Q: The target is a sigma factor-like helix-turn-helix DNA-binding protein from Kineosporia.

Target sequence: MTAIEHRATGHASALEQVKSWVRRYCLASLLGTPGAAHTADLVTQAVYADVRAALRSHRAQSPTFEAFVYQAMVWQLRHVERPQPAPAGSALHHLPDHLREVLLLRTAAGLSAEQTARALSLPTEAVMAAQHQALQVLRRFGLPG

Starting minibinder: NKEEMEKRLAKVVREFIKFAKMEVREAKENAKDKKDLEEELEDAALLAKLAYIFARNAIEEIIEEYEEENA

Backbone model:
């Protein structure tokens, strides 16, 4: 009973999370790009479809739900055509990818450190260390806006 | 419609406030002394400032969507 209830509750909550935090992540990832809102909507819809199909088929396997969603999202973002960021883009574009990903999952998507760790398949300690490093970089280059 | 826009805006603000409170709580729980607490709170403030920027962008988009639908 309890395990079945947790799985069912997790699926419904997981689909709502896709509608919420994926779009926020995509919009932040595309900051400064023309048509960012439209592209974020397209990616979000594609990720939602991927997640729904995987949940229905029981085929997709990832260490965690967050990892599966994150991987689908990154794949979709790579496959959308987008202009290069403007040269005066945010300080976020100066970060190595792994540091930027942590910050965006935390601050744009609103994930906890533990959820972020699950999404990236990292220990929570590694997420906190990456977060600290990223903040040091931002202190040097300044925040966007 | 206007009521739906207002609910969406309120949700963005609530999520931002919840995030900021979580960061402050974690800073207090993780700090070992007063000097360490100041450093943790500085990190929390910077994270919250970044989260605010993204929340502001989300708010602007919700308002723009409403205005386009009701132009």
């Amino acid at each position: 009973m309890t395990a079945i209830e947790h799985r069912a509750t997790g699926h419904a909550s997981a689909l709502e999370q896709v509608k919420s935090w994926v779009r926020r992540y995509c919009l932040a990832s595309l900051l400064g790009t023309p048509g960012a809102a439209h592209t974020a909507d397209l990616v979000t819809q594609a990720v939602y479809a991927d997640v729904r199909a995987a949940l229905r088929s029981h085929r997709a396997q990832s260490p965690t739900f967050e990892a599966f969603v994150y991987q689908a999202m990154v794949w979709q973002l790579r496959h959308v055509e987008r202009p290069q960021p403007a040269p005066a883009g945010s300080a976020l574009h100066h970060l190595p990818d792994h540091l930027r990903e942590v910050l965006l999952l935390r601050t744009a998507a609103g994930l906890s450190a533990e959820q972020t760790a699950r999404a990236l398949s990292l220990p929570t300690e590694a997420v906190m260390a990456a977060q600290h490093q990223a903040l040091q970089v931002l202190r040097r280059f300044g925040l966007p806006g | 419609n206007k009521e739906e826009m207002e609910k969406r805006l309120a949700k963005v603000v609530r999520e931002f406030i919840k995030f900021a409170k979580m960061e402050v709580r974690e800073a207090k729980e993780n700090a070992k002394d007063k000097k360490d607490l100041e450093e943790e709170l500085e990190d929390a403030a910077l994270l919250a400032k970044l989260a605010y920027i993204f929340a502001r962008n989300a708010i602007e988009e919700i308002i723009e969507e409403y205005e386009e639908e009701n132009a």

A: Every structure and effect described here comes from computational prediction, not measurement.

Q: What comes of changing the binder's glutamate 23 to arginine, glutamate 42 to lysine, phenylalanine 54 to glutamine and glutamate 65 to aspartate?

A: Together they are predicted to destabilize the complex greatly. In helix 1, position 23 trades a salt bridge with target Arg106 for a like-charge encounter. In helix 2, Phe54 lies against target Ala28, Leu104, Thr107 and Ala108, whereas polar glutamine keeps only Ala108. Either loss could matter, and the starting design stays.

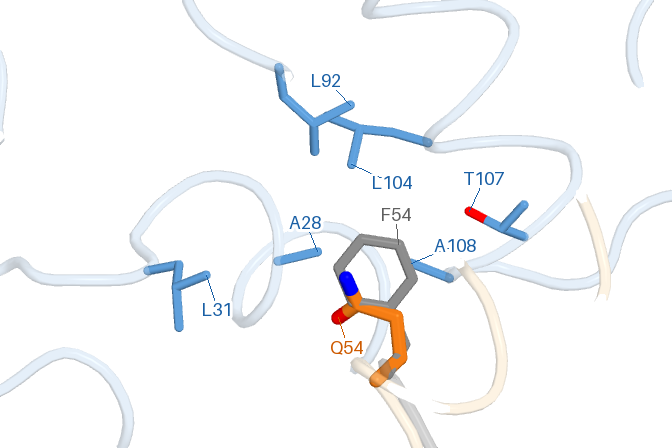
Phenylalanine 54 to glutamine near target Ala28, Leu104, Thr107 and Ala108, with the old side chain gray, the new orange and target residues blue. Throughout, dashed lines are the polar contacts of just the one model drawn; the text counts only contacts that most of the models share.

Q: And phenylalanine 54 to tryptophan alone?

A: This is expected to be a stronger binder and becomes the working design. The larger ring keeps phenylalanine's partners, adds target Leu31, Leu92 and Pro144, and hydrogen bonds to Thr107. It probably covers this largely nonpolar patch more fully.

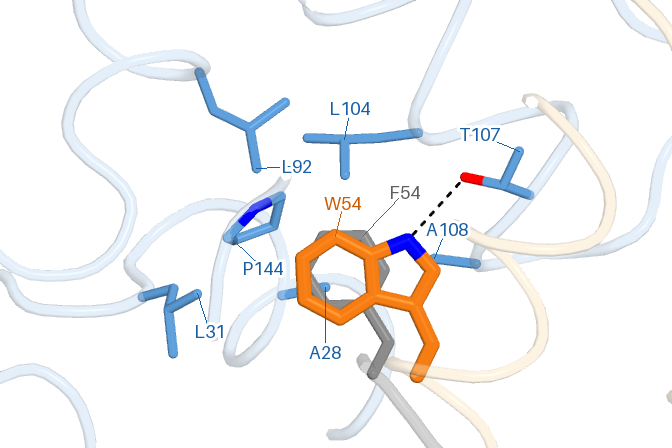
Phenylalanine 54 to tryptophan among target Ala28, Leu31, Leu92, Leu104, Thr107, Ala108 and Pro144.

Q: What about alanine 58 to arginine, in helix 2?

A: The prediction is a sharply destabilized complex, so the substitution is dropped. Alanine makes no lasting target contact, and the variant cannot be placed reliably, so contacts offer no explanation.

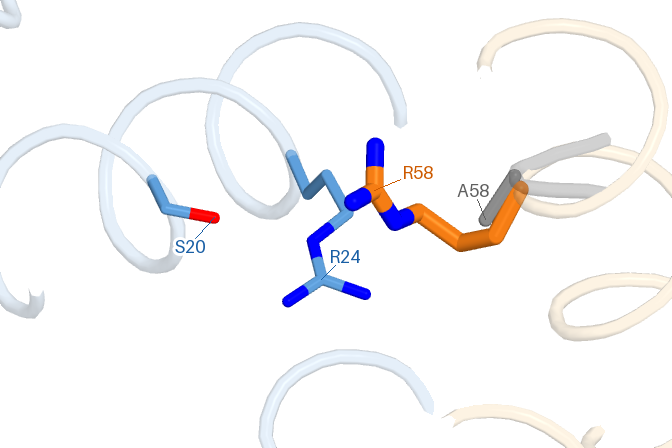
Alanine 58 to arginine, overlaid on the earlier pose, near target Ser20 and Arg24.

Q: How does leucine 46 to glutamate fare?

A: It is predicted to stabilize the complex and joins the working design. Leucine in helix 2 touches target Leu135, Arg139 and Leu143, while glutamate keeps only Leu135. The contacts don't explain the gain, though a negative charge may suit the neighborhood of Arg139.

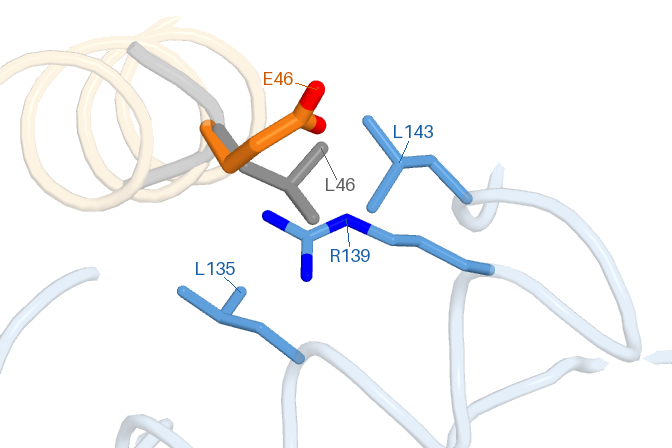
Leucine 46 to glutamate beside target Leu135, Arg139 and Leu143.

Q: And aspartate 43 to valine?

A: A much weaker binder is expected, and aspartate stays. From helix 2 it hydrogen bonds to target His132, rests on Leu135 and forms a salt bridge with Arg139. Valine keeps none of these and the binder shifts, suggesting that this position helps anchor it.

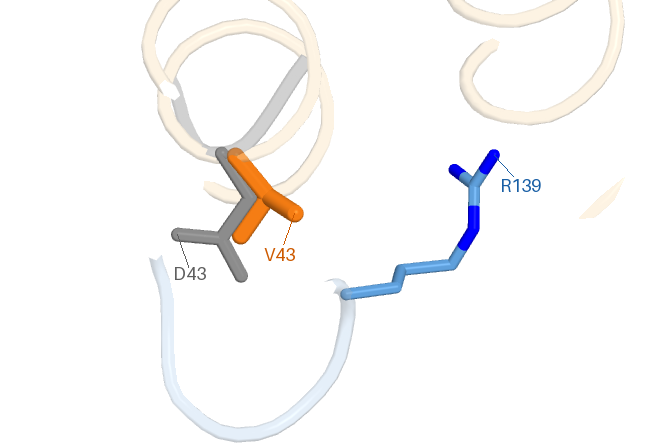
Aspartate 43 to valine near target Arg139, with the old binder overlaid on the new pose.

Q: What about methionine 22 to arginine, asparagine 30 to glutamate, alanine 51 to serine and tryptophan 54 to phenylalanine?

A: The set is predicted to be strongly destabilizing and is discarded. Met22 in helix 1 lies against target Leu111 and Ser112. Arginine loses Leu111 and, despite a hydrogen bond to the Gly110 backbone, brings positive charge near Arg106, whose salt bridge with binder Glu26 disappears. Ser51 gains a hydrogen bond to the target's Thr107 backbone, while Phe54 loses tryptophan's bond to that residue. Repulsion is a plausible cause, but is not isolated.

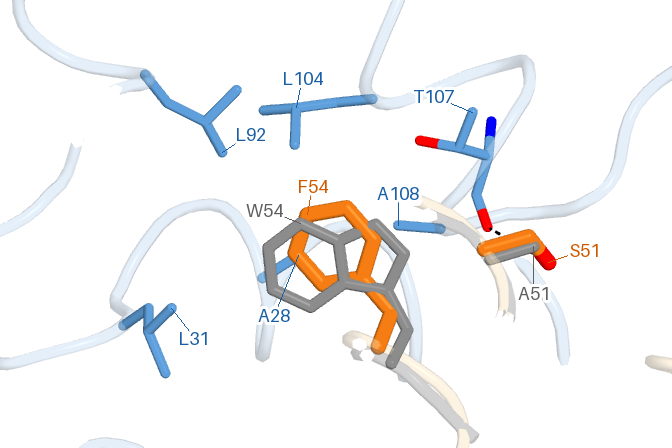
Tryptophan 54 to phenylalanine and alanine 51 to serine near target Leu31, Leu104, Thr107 and Ala108.

Q: Suppose the design takes glutamate 23 to alanine, glutamate 42 to aspartate, glutamate 46 to aspartate and leucine 47 to phenylalanine?

A: It is expected to be a far weaker binder, so none is kept. Ala23 cannot pair with target Arg106, and bulky Phe47 leaves Thr107 for Leu103 and Gln131. Asp46 gains a salt bridge with target Arg139, apparently too little to compensate.

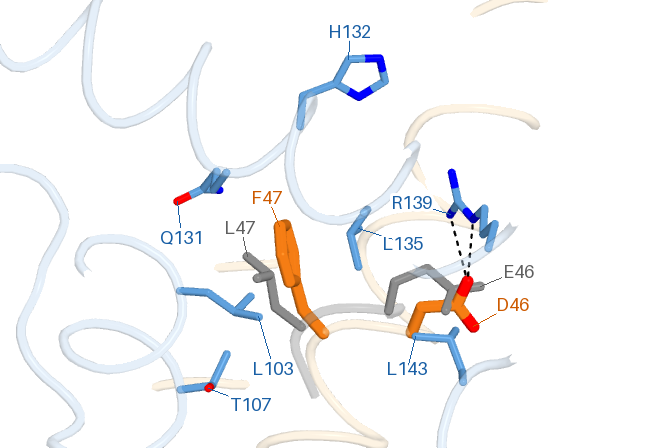
Leucine 47 to phenylalanine and glutamate 46 to aspartate near target Leu103, Thr107, Leu135 and Arg139.

Q: How about asparagine 30 to tyrosine, glutamate 40 to arginine, alanine 51 to serine and tryptophan 54 to phenylalanine?

A: These are predicted to stabilize the complex, and all enter the working design. Asn30 in helix 1 only grazes target Met128, whereas tyrosine settles against it and Thr124. Arg40 just brushes target Glu125 and Met128, and Ser51 again bonds to the Thr107 backbone. Since Ser51 and Phe54 also appear in the Arg22 design, that pair alone does not seem to decide either outcome.

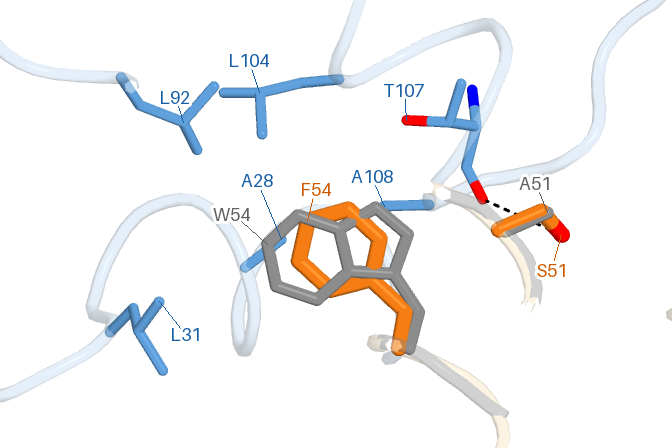
Tryptophan 54 to phenylalanine and alanine 51 to serine beside target Ala28, Leu104, Thr107 and Ala108.

Q: What follows from glutamate 15 to arginine, methionine 22 to lysine, glutamate 42 to leucine and leucine 47 to lysine?

A: Predicted stability falls steeply, and the working design stands. Position 15 in helix 1 exchanges a salt bridge with target Arg24 for like-charge proximity. Lys47 puts another positive charge near target Arg106, and Lys22 loses methionine's snug contacts. The target's arginines probably repel the added charges.

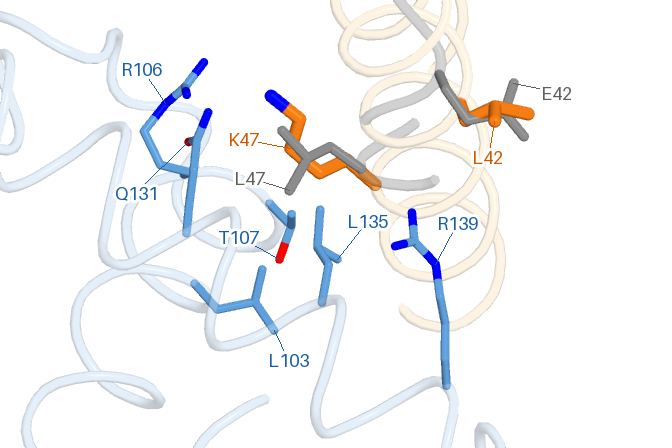
Leucine 47 to lysine and glutamate 42 to leucine near target Arg106, Thr107, Leu135 and Arg139.

Q: And glutamate 26 to leucine, glutamate 29 to glutamine, tyrosine 30 to phenylalanine and leucine 50 to isoleucine?

A: This design is expected to be a much weaker binder and is set aside. Leu26 in helix 1 forfeits glutamate's salt bridge with target Arg106 and hydrogen bond to the Ala113 backbone. Phe30 loses its hold on the target, and Ile50 swaps target Leu138 for Leu143. Losing Glu26 is a likely contributor, though it is not tested alone.

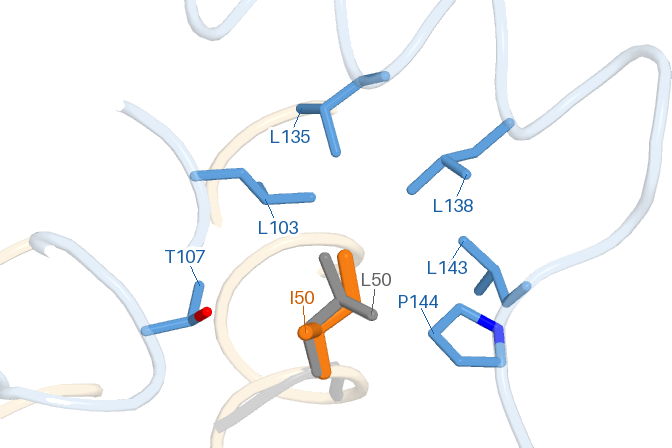
Leucine 50 to isoleucine among target Leu103, Thr107, Leu138 and Leu143.

Q: What does phenylalanine 19 to glycine do?

A: Predicted stability is essentially unchanged, and the substitution is not adopted. The ring in helix 1 touches target Arg106, Thr107 and Gly110, and glycine touches nothing, so those contacts appear dispensable.

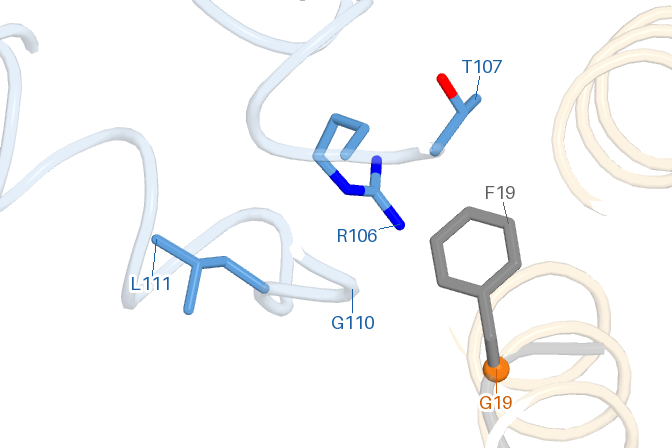
Phenylalanine 19 to glycine near target Arg106, Thr107, Gly110 and Leu111.

Q: What about phenylalanine 19 to aspartate, glutamate 23 to phenylalanine, isoleucine 53 to phenylalanine and alanine 58 to arginine?

A: A stronger binder is expected, and this becomes the working design. Asp19 forms a salt bridge with target Arg24, while Phe23 gives up its predecessor's salt bridge to lie on Arg106 and Thr107, much as Phe19 did. Phe53 extends isoleucine's contact with target Pro144 to Leu31, Ser90 and Gly145. Arg58, damaging alone earlier, now rests against target Arg24 and Leu27. Perhaps Asp19 offsets the like charges, but no substitution can be credited individually.

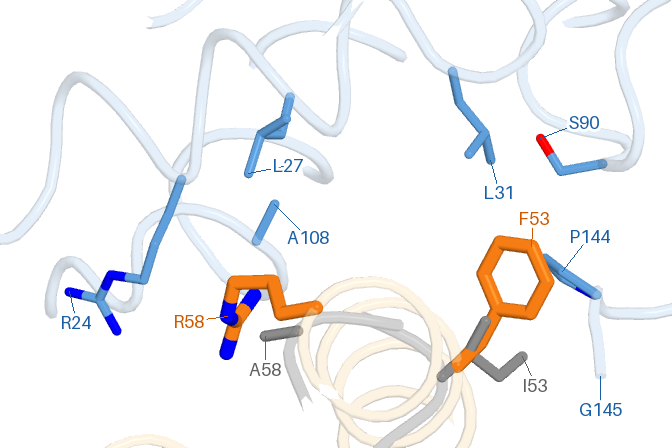
Isoleucine 53 to phenylalanine and alanine 58 to arginine near target Arg24, Leu27, Leu31 and Pro144.

Q: And glutamate 26 to glycine, phenylalanine 53 to isoleucine, phenylalanine 54 to aspartate and arginine 58 to glutamate?

A: They are predicted to destabilize the complex severely and are not retained. No dependable binding position emerges. Removing Glu26's link to target Arg106 and putting a charge on Phe54's nonpolar patch are plausible causes.

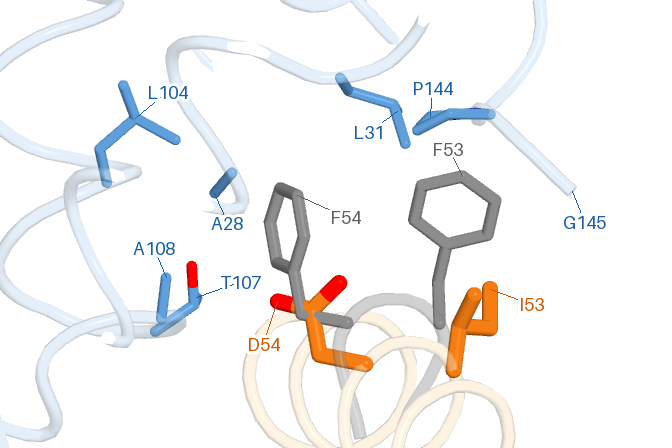
Phenylalanine 54 to aspartate and phenylalanine 53 to isoleucine near target Ala28, Leu31, Thr107 and Pro144.

Q: How does aspartate 43 to tyrosine compare?

A: It is expected to bind about as well, so aspartate remains. Tyrosine keeps contact with target His132 and Leu135, reaches Arg139, and hydrogen bonds to Gln136 instead of His132. Set beside valine, this suggests that reach and hydrogen bonding matter more here than charge.

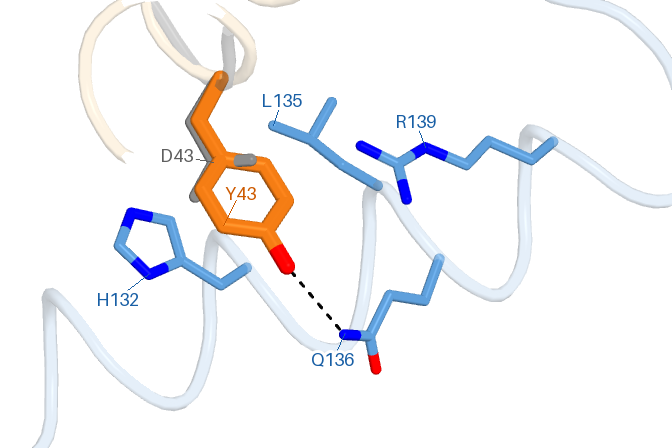
Aspartate 43 to tyrosine among target His132, Leu135, Gln136 and Arg139.

Q: What of valine 13 to alanine, isoleucine 17 to valine, alanine 48 to isoleucine and phenylalanine 53 to glutamate?

A: The complex is predicted to be about equally stable, leaving the working design as it is. The first three positions have no consistent target contact before or after. Glu53 abandons all the ring's contacts, so Phe53 seems inessential.

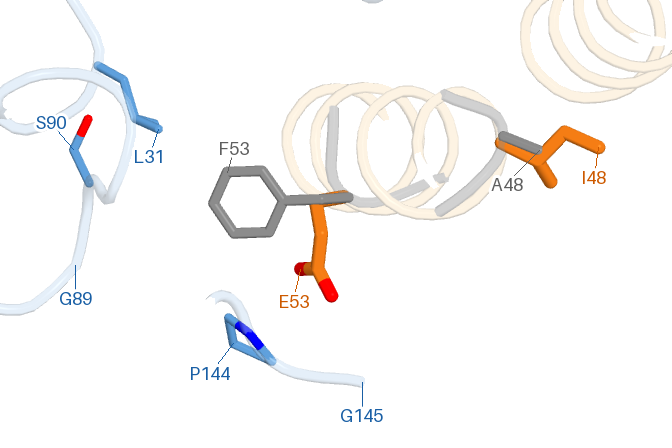
Phenylalanine 53 to glutamate and alanine 48 to isoleucine, with target Leu31, Ser90, Pro144 and Gly145.

Q: And tyrosine 30 to serine?

A: Little change in binding is expected, and tyrosine stays. Serine loses a hydrogen bond to target Glu114 and contacts with Thr124 and Met128, which apparently contribute little in this design.

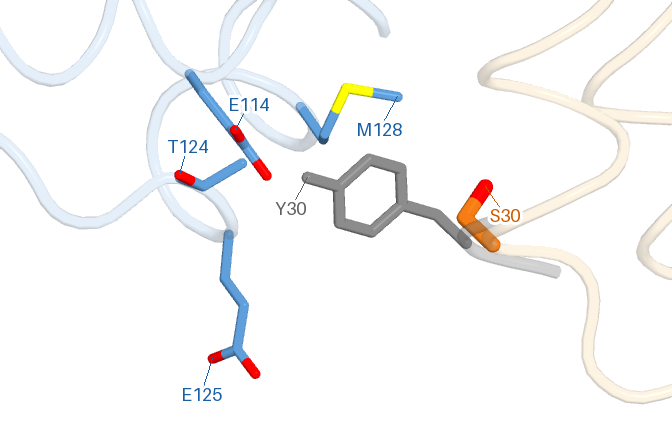
Tyrosine 30 to serine near target Glu114, Thr124 and Met128.

Q: Which design is best overall?

A: It is the one that introduces Asp19, Phe23, Phe53 and Arg58, and it also carries Tyr30, Arg40, Glu46 and Ser51. Its interface is modelled with confidence, and it is expected to be a far stronger binder than the starting design.

Final sequence: NKEEMEKRLAKVVREFIKDAKMFVREAKEYAKDKKDLEERLEDAAELAKLSYFFARNRIEEIIEEYEEENA

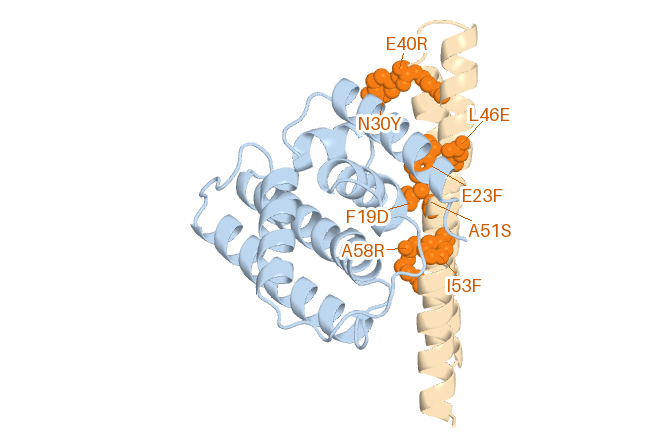
The final complex, with the target pale blue, the binder pale orange and side chains that differ from the start as orange spheres.

Q: What does this target want from a binder?

A: The predictions favor a nonpolar center: phenylalanine or tryptophan at binder position 54, against target Ala28, Thr107 and Ala108, with Leu47 and Leu50 alongside. Around it, they favor acidic side chains facing the target's arginines: Glu15 and Asp19 at Arg24, Glu26 at Arg106 and Glu46 at Arg139. Position 43 suits a hydrogen-bonding residue such as aspartate or tyrosine, and position 23 suits glutamate or, alongside Asp19, phenylalanine. The rings at 19, 30 and 53 each appear replaceable.

The predictions disfavor valine at 43 and arginine at 58 without accompanying changes. On the evidence of combined substitutions only, they also argue against polar residues at 54, losing Glu26, and positive charges at 15, 22, 23 or 47.